The target is a DUF1353 domain-containing protein from Cytophagales, and the sequence used here may be just one domain of it. Its binding site is a mostly helical surface of aromatic and aliphatic side chains, with several basic residues and a loop bearing a tryptophan.

Target sequence: MDQQERIVYLSAWQADLGSALFISLTDSFYCLPVVIDSRLEKPDQMAVLQDVLVELADHKLLLIPANFVTDCHSTPPWSQSTLPAYDNLTNLAAVAHDRLYMEWEEFANLYEDLKALGEIAARAYADGVYYELMERFKPGSFRNKLYYAAVRLFGWRNWRKFRKQPETG

We start from an 84-residue minibinder that meets this site mainly through two helices: MEKHELLFISIINDAIERAKRSSGEEQEALLKFLAHYLKVLEERNANAGDPEYALTEAEEEVLRSLIRFFTEGGLIELYYRFTQ

Here is the predicted structure of the unmutated complex.
């Protein structure tokens, strides 16, 4: 299948599914429709174009809504030549991880076992989703381990930043 | 110990073993990652009087594994070079 036919096929497939994309436990590939918009705050950001519903290994469903803004993998600058921010096979894992860090409560409130988690266990769950999705779509890549270790060691500042935002009430 | 803590420990041990077996650019990249992980854990451990910096049991085990790797491997000069 040449590049032109692949682009046309993917577009037709998206149109047939309507406004939401479902990514199941058994899928071996995905299409993540995004838009690059010059009005986004930072130059390396993109926005999710339509709702994406991801089935997790514990059978929970994670919604990544249309207009969600992300810069994909968040890696330290010293590591970026080896751990790039964008990777076609693992971009979904990065977007899901950002979604869980930024808006944990919206997902967790749908599930009693997640609502009961303290901050440490909640972040561990989010980091676990990151690893499971990388392994689903890029199985056996050693980079998956390095990405995971990076968020375990460096992710706490970002996690806490999104938890400390004041509410107007 | 929680499942995710055991996973984290196993991943660091896998990286150590791969660094030992690899060479050239791959080995240098892995050693650089491990050096930075060690630096972060040492900095937090030095500030462990503040609960915000306290290490978990898994992080303490990883810290010990990384110290052992760099000291017993004769890699202390490399550690300082990579973490400047």
């Amino acid at each position: 299948m040449d590049q032109q036919e692949r682009i046309v096929y993917l577009s037709a497939w998206q149109a047939d599914l309507g406004s939401a994309l479902f990514i199941s436990l058994t899928d071996s590939f995905y299409c993540l429709p995004v838009v690059i918009d010059s009005r986004l705050e930072k130059p390396d950001q993109m926005a999710v174009l339509q709702d994406v519903l991801v089935e997790l290994a514990d059978h929970k469903l994670l919604l990544i809504p249309a207009n969600f803004v992300t810069d994909c993998h968040s890696t330290p600058p010293w590591s970026q030549s080896t751990l790039p921010a964008y990777d076609n096979l693992t971009n979904l894992a990065a977007v899901a991880h950002d979604r869980l860090y930024m808006e944990w409560e919206e997902f967790a409130n749908l599930y009693e076992d997640l609502k009961a988690l303290g901050e440490i266990a909640a972040r561990a769950y989010a980091d676990g989703v990151y690893y499971e999705l990388m392994e689903r779509f890029k199985p056996g890549s050693f980079r998956n381990k390095l990405y995971y270790a990076a968020v375990r060691l460096f992710g706490w500042r970002n996690w806490r930043k999104f938890r400390k935002q004041p509410e107007t009430g | 110990m929680e499942k995710h803590e055991l996973l984290f420990i196993s991943i660091i041990n896998d990286a150590i073993e791969r660094a030992k077996r690899s060479s050239g650019e791959e080995q240098e990249a892995l050693l650089k990652f491990l050096a930075h992980y060690l630096k972060v854990l040492e900095e937090r451990n030095a500030n462990a009087g503040d609960p915000e910096y306290a290490l978990t049991e898994a992080e303490e085990e990883v810290l010990r594994s990384l110290i052992r790797f760099f000291t017993e491997g004769g890699l202390i000069e490399l550690y300082y070079r990579f973490t400047q």

All structures and changes in binding are computed predictions, unconfirmed by measurement. Each mutant is made from, and compared with, the best design so far, called the parent.

Take R to G at position 18, in binder helix 1. In the model, it seems inconsequential for binding. The arginine rests against target F142, while glycine has no stable contact, so this interaction appears dispensable. The parent stays.

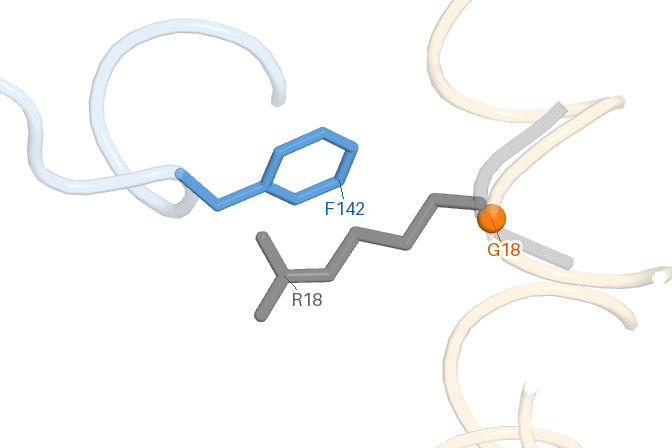
R to G at position 18 beside target F142, with the old side chain gray, the new residue orange and the target blue. The close-ups each come from a single predicted structure, whose polar contacts are dashed; some don't hold up in repeat predictions, and the text doesn't count them.

Relative to the parent, H to I at position 36, in helix 2, is predicted to bind worse. Both residues touch target W78, but binder F33 loses target L83, and target Y148 trades binder L7 for F8. A branched side chain may suit this spot less than a flat ring. We keep histidine.

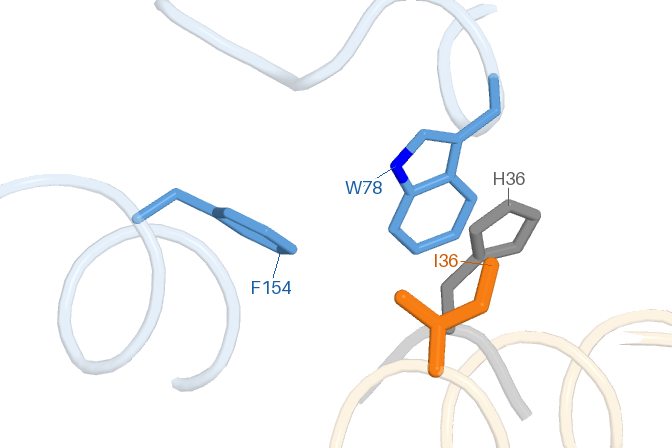
H to I at position 36, with target W78 and F154.

The A to Y mutation at position 15, in helix 1, severely compromises predicted affinity. Alanine sits against target F142, and with tyrosine the binder cannot be placed reliably. The large ring probably does not fit, and alanine stays.

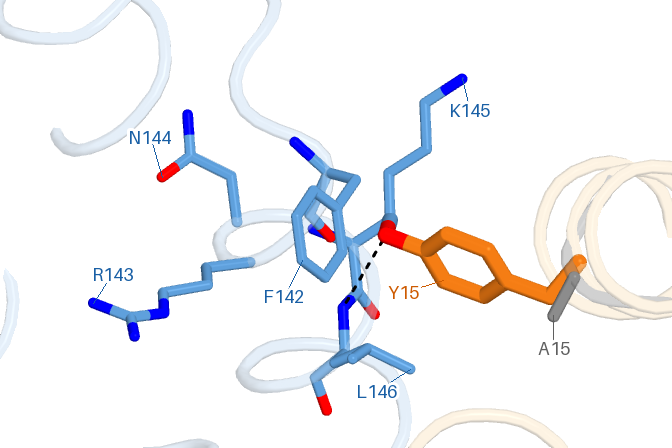
A to Y at position 15, with target F142 through L146.

With H to Y at position 36, the binder is expected to grip the target about the same. Tyrosine keeps target W78 and adds P76 and F154. This fits a preference for a ring, and shows that extra contacts need not help. The parent is unchanged.

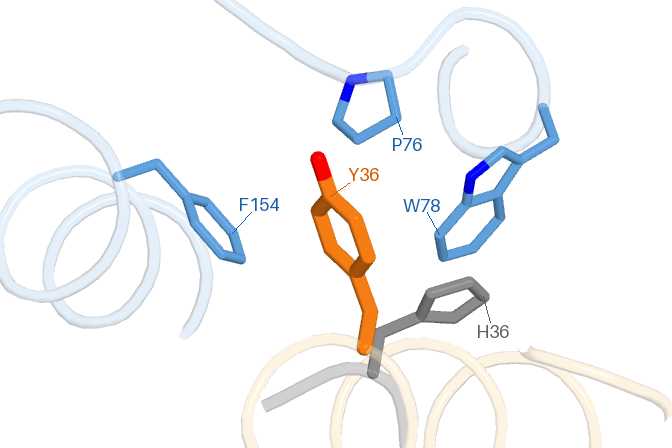
H to Y at position 36, with target P76, W78 and F154.

L to G at position 7, in helix 1, seems unfavorable to modelled binding. Leucine lies against target Y131 and Y148. Glycine holds neither, and binder I11 also loses Y131, suggesting that these neighbors cover the aromatic patch together. Leucine stays.

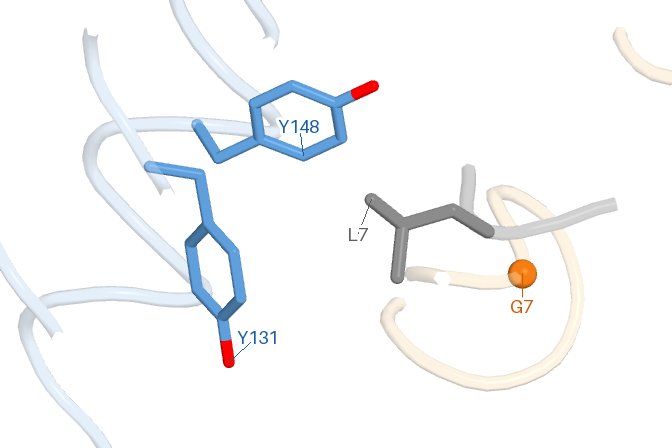
L to G at position 7, with target Y131 and Y148.

Compared with the parent, I to E at position 11, a helical turn along, is predicted to bind far worse. Isoleucine nestles among target Y131, K145 and Y148, whereas the mutant has no dependable placement. Burying a carboxylate probably costs more than the nearby lysine can repay. We keep isoleucine.

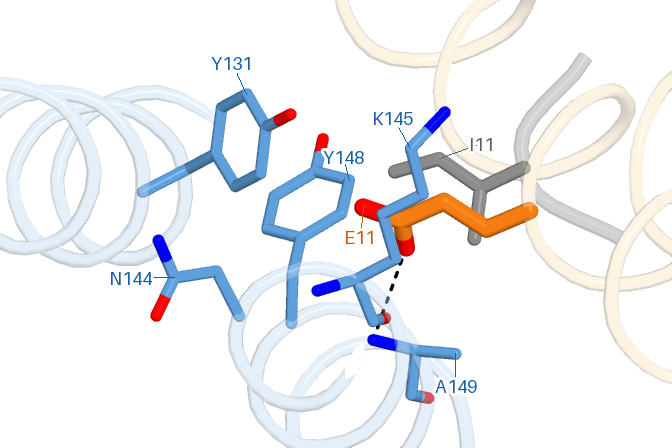
I to E at position 11, with target Y131, K145 and Y148.

The H to Y mutation at position 4, early in helix 1, boosts predicted affinity. Histidine touches only target A124, while tyrosine also reaches Y125 and G128. Alanine and glycine leave room on a helix surface, which the larger ring plausibly covers. This mutant becomes the parent.

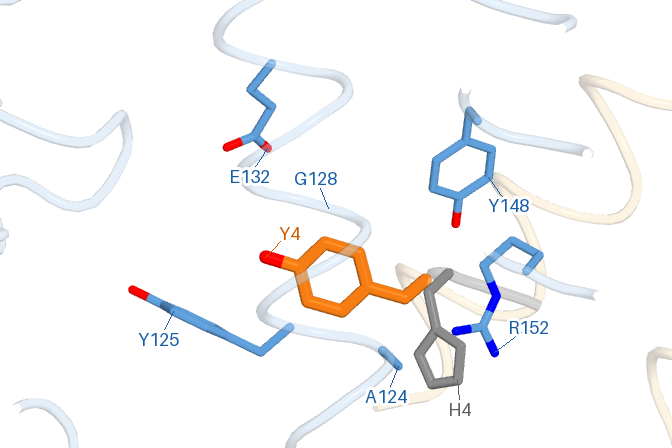
H to Y at position 4, with target A124, Y125 and G128.

With L to W at position 41, in helix 2, the binder is expected to grip far less well. Leucine meets target L153, and tryptophan yields no convincing complex, perhaps because the indole is too bulky. Leucine stays.

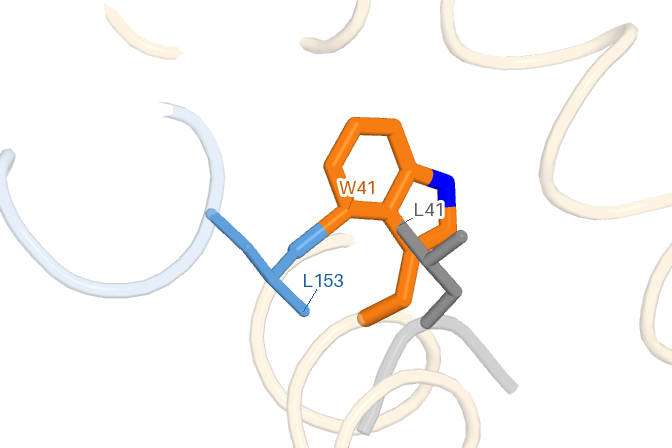
L to W at position 41, with target L153.

Now combine Y to G at position 4, I to K at position 11 and F to I at position 33. The set seems highly unfavorable to modelled binding. In the parent, Y4 and I11 hold helix 1 to the target, while F33 in helix 2 contacts target W78, L83, L146 and A149. The mutant has no trustworthy placement. Lost packing and a buried charge are plausible causes, but we cannot apportion blame. None is kept.

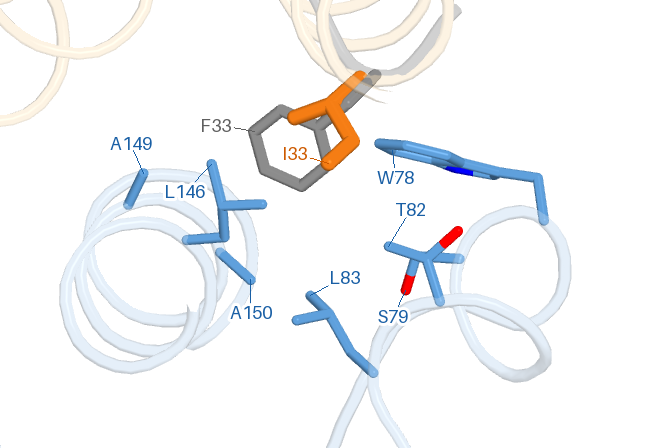
F to I at position 33, with the mutant overlaid on the parent's pose near target W78, L83 and L146.

Relative to the parent, a mutant with L to M at position 7, I to Q at position 11 and H to E at position 36 is predicted to bind far worse. The original residues meet the target aromatics Y131, Y148 and W78, and the mutant cannot be positioned with confidence. Added polarity may suit these rings poorly, though no mutation is isolated. The parent stands.

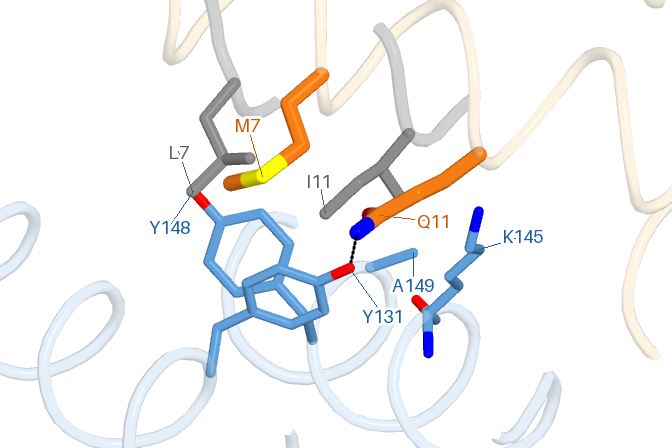
I to Q at position 11 and L to M at position 7, with target Y131, K145 and Y148.

Together, F to W at position 8, F to I at position 33 and R to V at position 44 greatly compromise predicted affinity. In helix 1, W8 keeps target Y148 and R152 and adds L153. In helix 2, V44 gives up a glancing contact with target L153, and I33 touches only target T82 and L83, losing W78, L146 and A149. Binder Y37 also switches its hydrogen bond from the backbone of target A149 to that of L146. Losing the ring at 33 is a reasonable suspect, but unproven. We discard the set.

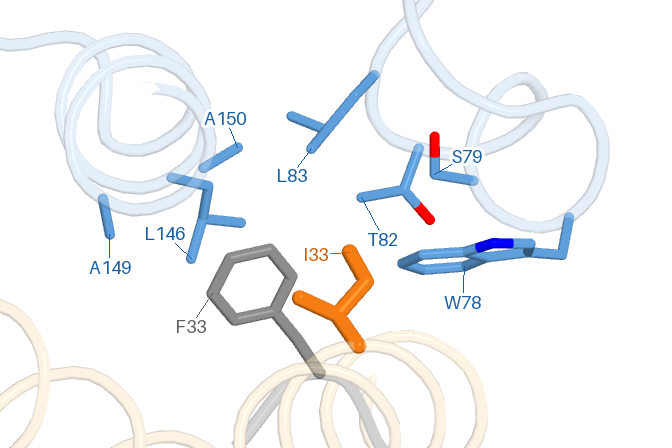
F to I at position 33, with target W78, T82, L83, L146 and A149.

With Y to I at position 37, in helix 2, the modelled grip is far weaker. Isoleucine retains target L153 but loses both the packing and the backbone hydrogen bond to A149. Binder I11 and D14 also lose packing against target Y131 and K145, respectively, so the disturbance seems to spread to helix 1. The parent is retained.

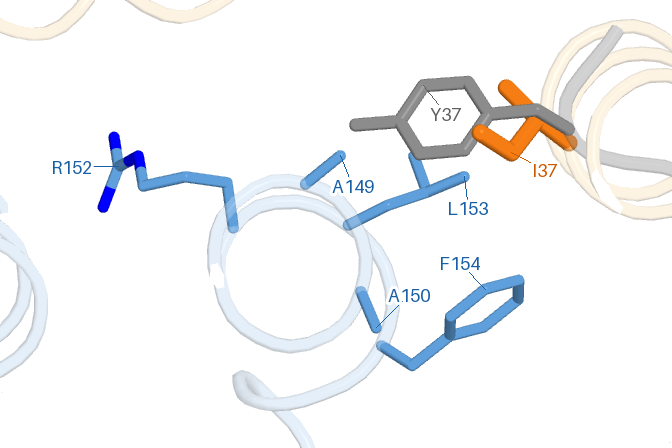
Y to I at position 37, with target A149, L153 and F154.

A to I at position 15 seems favorable to predicted binding. Isoleucine extends alanine's contact with target F142 to K145 and L146, although binder L30 loses F142. Recalling tyrosine here, we infer room for a medium aliphatic group but not a large ring. This is the new parent.

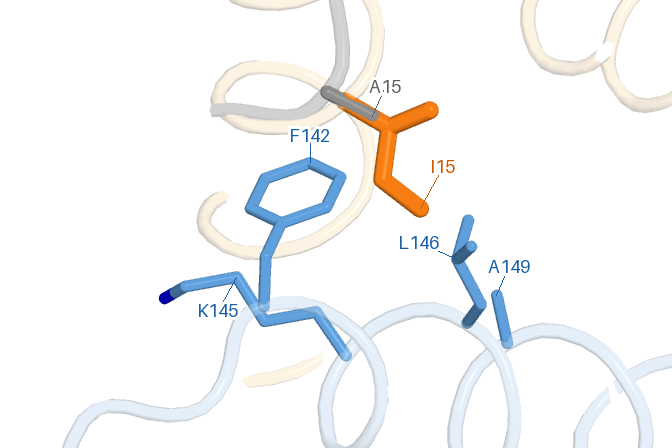
A to I at position 15, with target F142, K145 and L146.

Against this parent, F to W at position 33 is predicted to bind about the same. Tryptophan keeps target W78, L146 and A149, and exchanges L83 and A150 for S79. A salt bridge also appears between binder K3 and target E132. Either aromatic seems to serve, and phenylalanine stays.

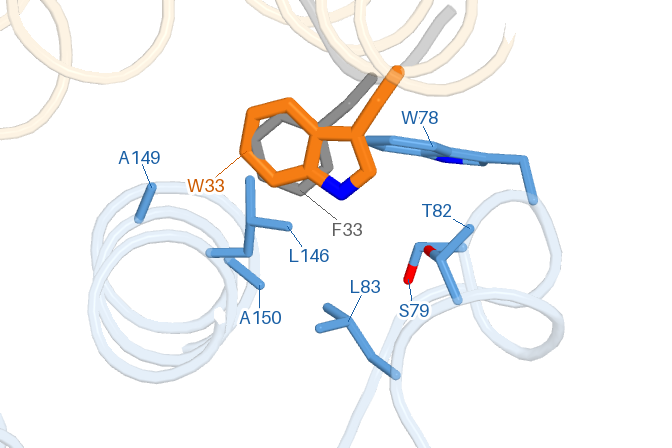
F to W at position 33, with target W78, S79, L146 and A149.

Combining E to D at position 5, R to G at position 18 and Y to G at position 37 boosts predicted affinity. Position 5 has no stable target contact either way, and G18 only grazes target F142. G37 gives up the hydrogen bond and merely brushes target L153 and F154. Meanwhile, binder F8 and F33 gain target L153 as V40 loses it, and binder L30 regains target F142. Glycine may let the neighbors settle in a way isoleucine does not, but the contacts do not establish which mutation helps. All three are carried forward.

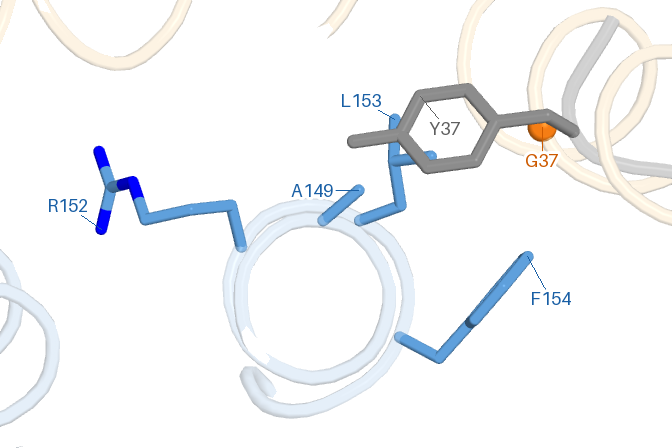
Y to G at position 37, with target A149, R152, L153 and F154.

This mutant is the best overall and is predicted to bind far better than the start. It carries Y4, D5, I15, G18 and G37: MEKYDLLFISIINDIIEGAKRSSGEEQEALLKFLAHGLKVLEERNANAGDPEYALTEAEEEVLRSLIRFFTEGGLIELYYRFTQ

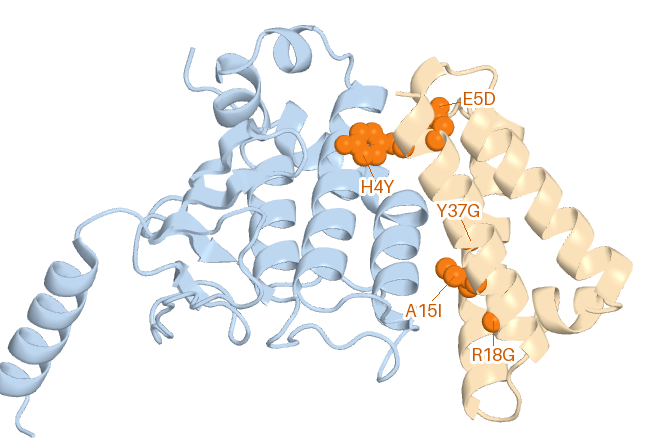
The final complex, with the target pale blue, the binder pale orange and side chains that differ from the start as orange spheres.

What does this target want? Along binder helix 1, the predictions favor a largely nonpolar stripe: tyrosine at 4 over target A124, Y125 and G128, leucine at 7 and isoleucine at 11 against target Y131 and Y148, and a medium aliphatic residue at 15 by target F142 and L146. On helix 2, they favor an aromatic at 33, a ring at 36 beside target W78, and leucine at 41 against target L153. Binder F8 adds packing, and binder D14 and E52 form salt bridges to basic target residues, though none of these is tested alone.

The predictions argue against stripping the side chain from 7, putting charge at 11, placing large rings at 15 or 41, and using isoleucine at 36 or 37. Arginine at 18 appears optional, as does the hydrogen bond from 37, where glycine is accepted in the combination tested.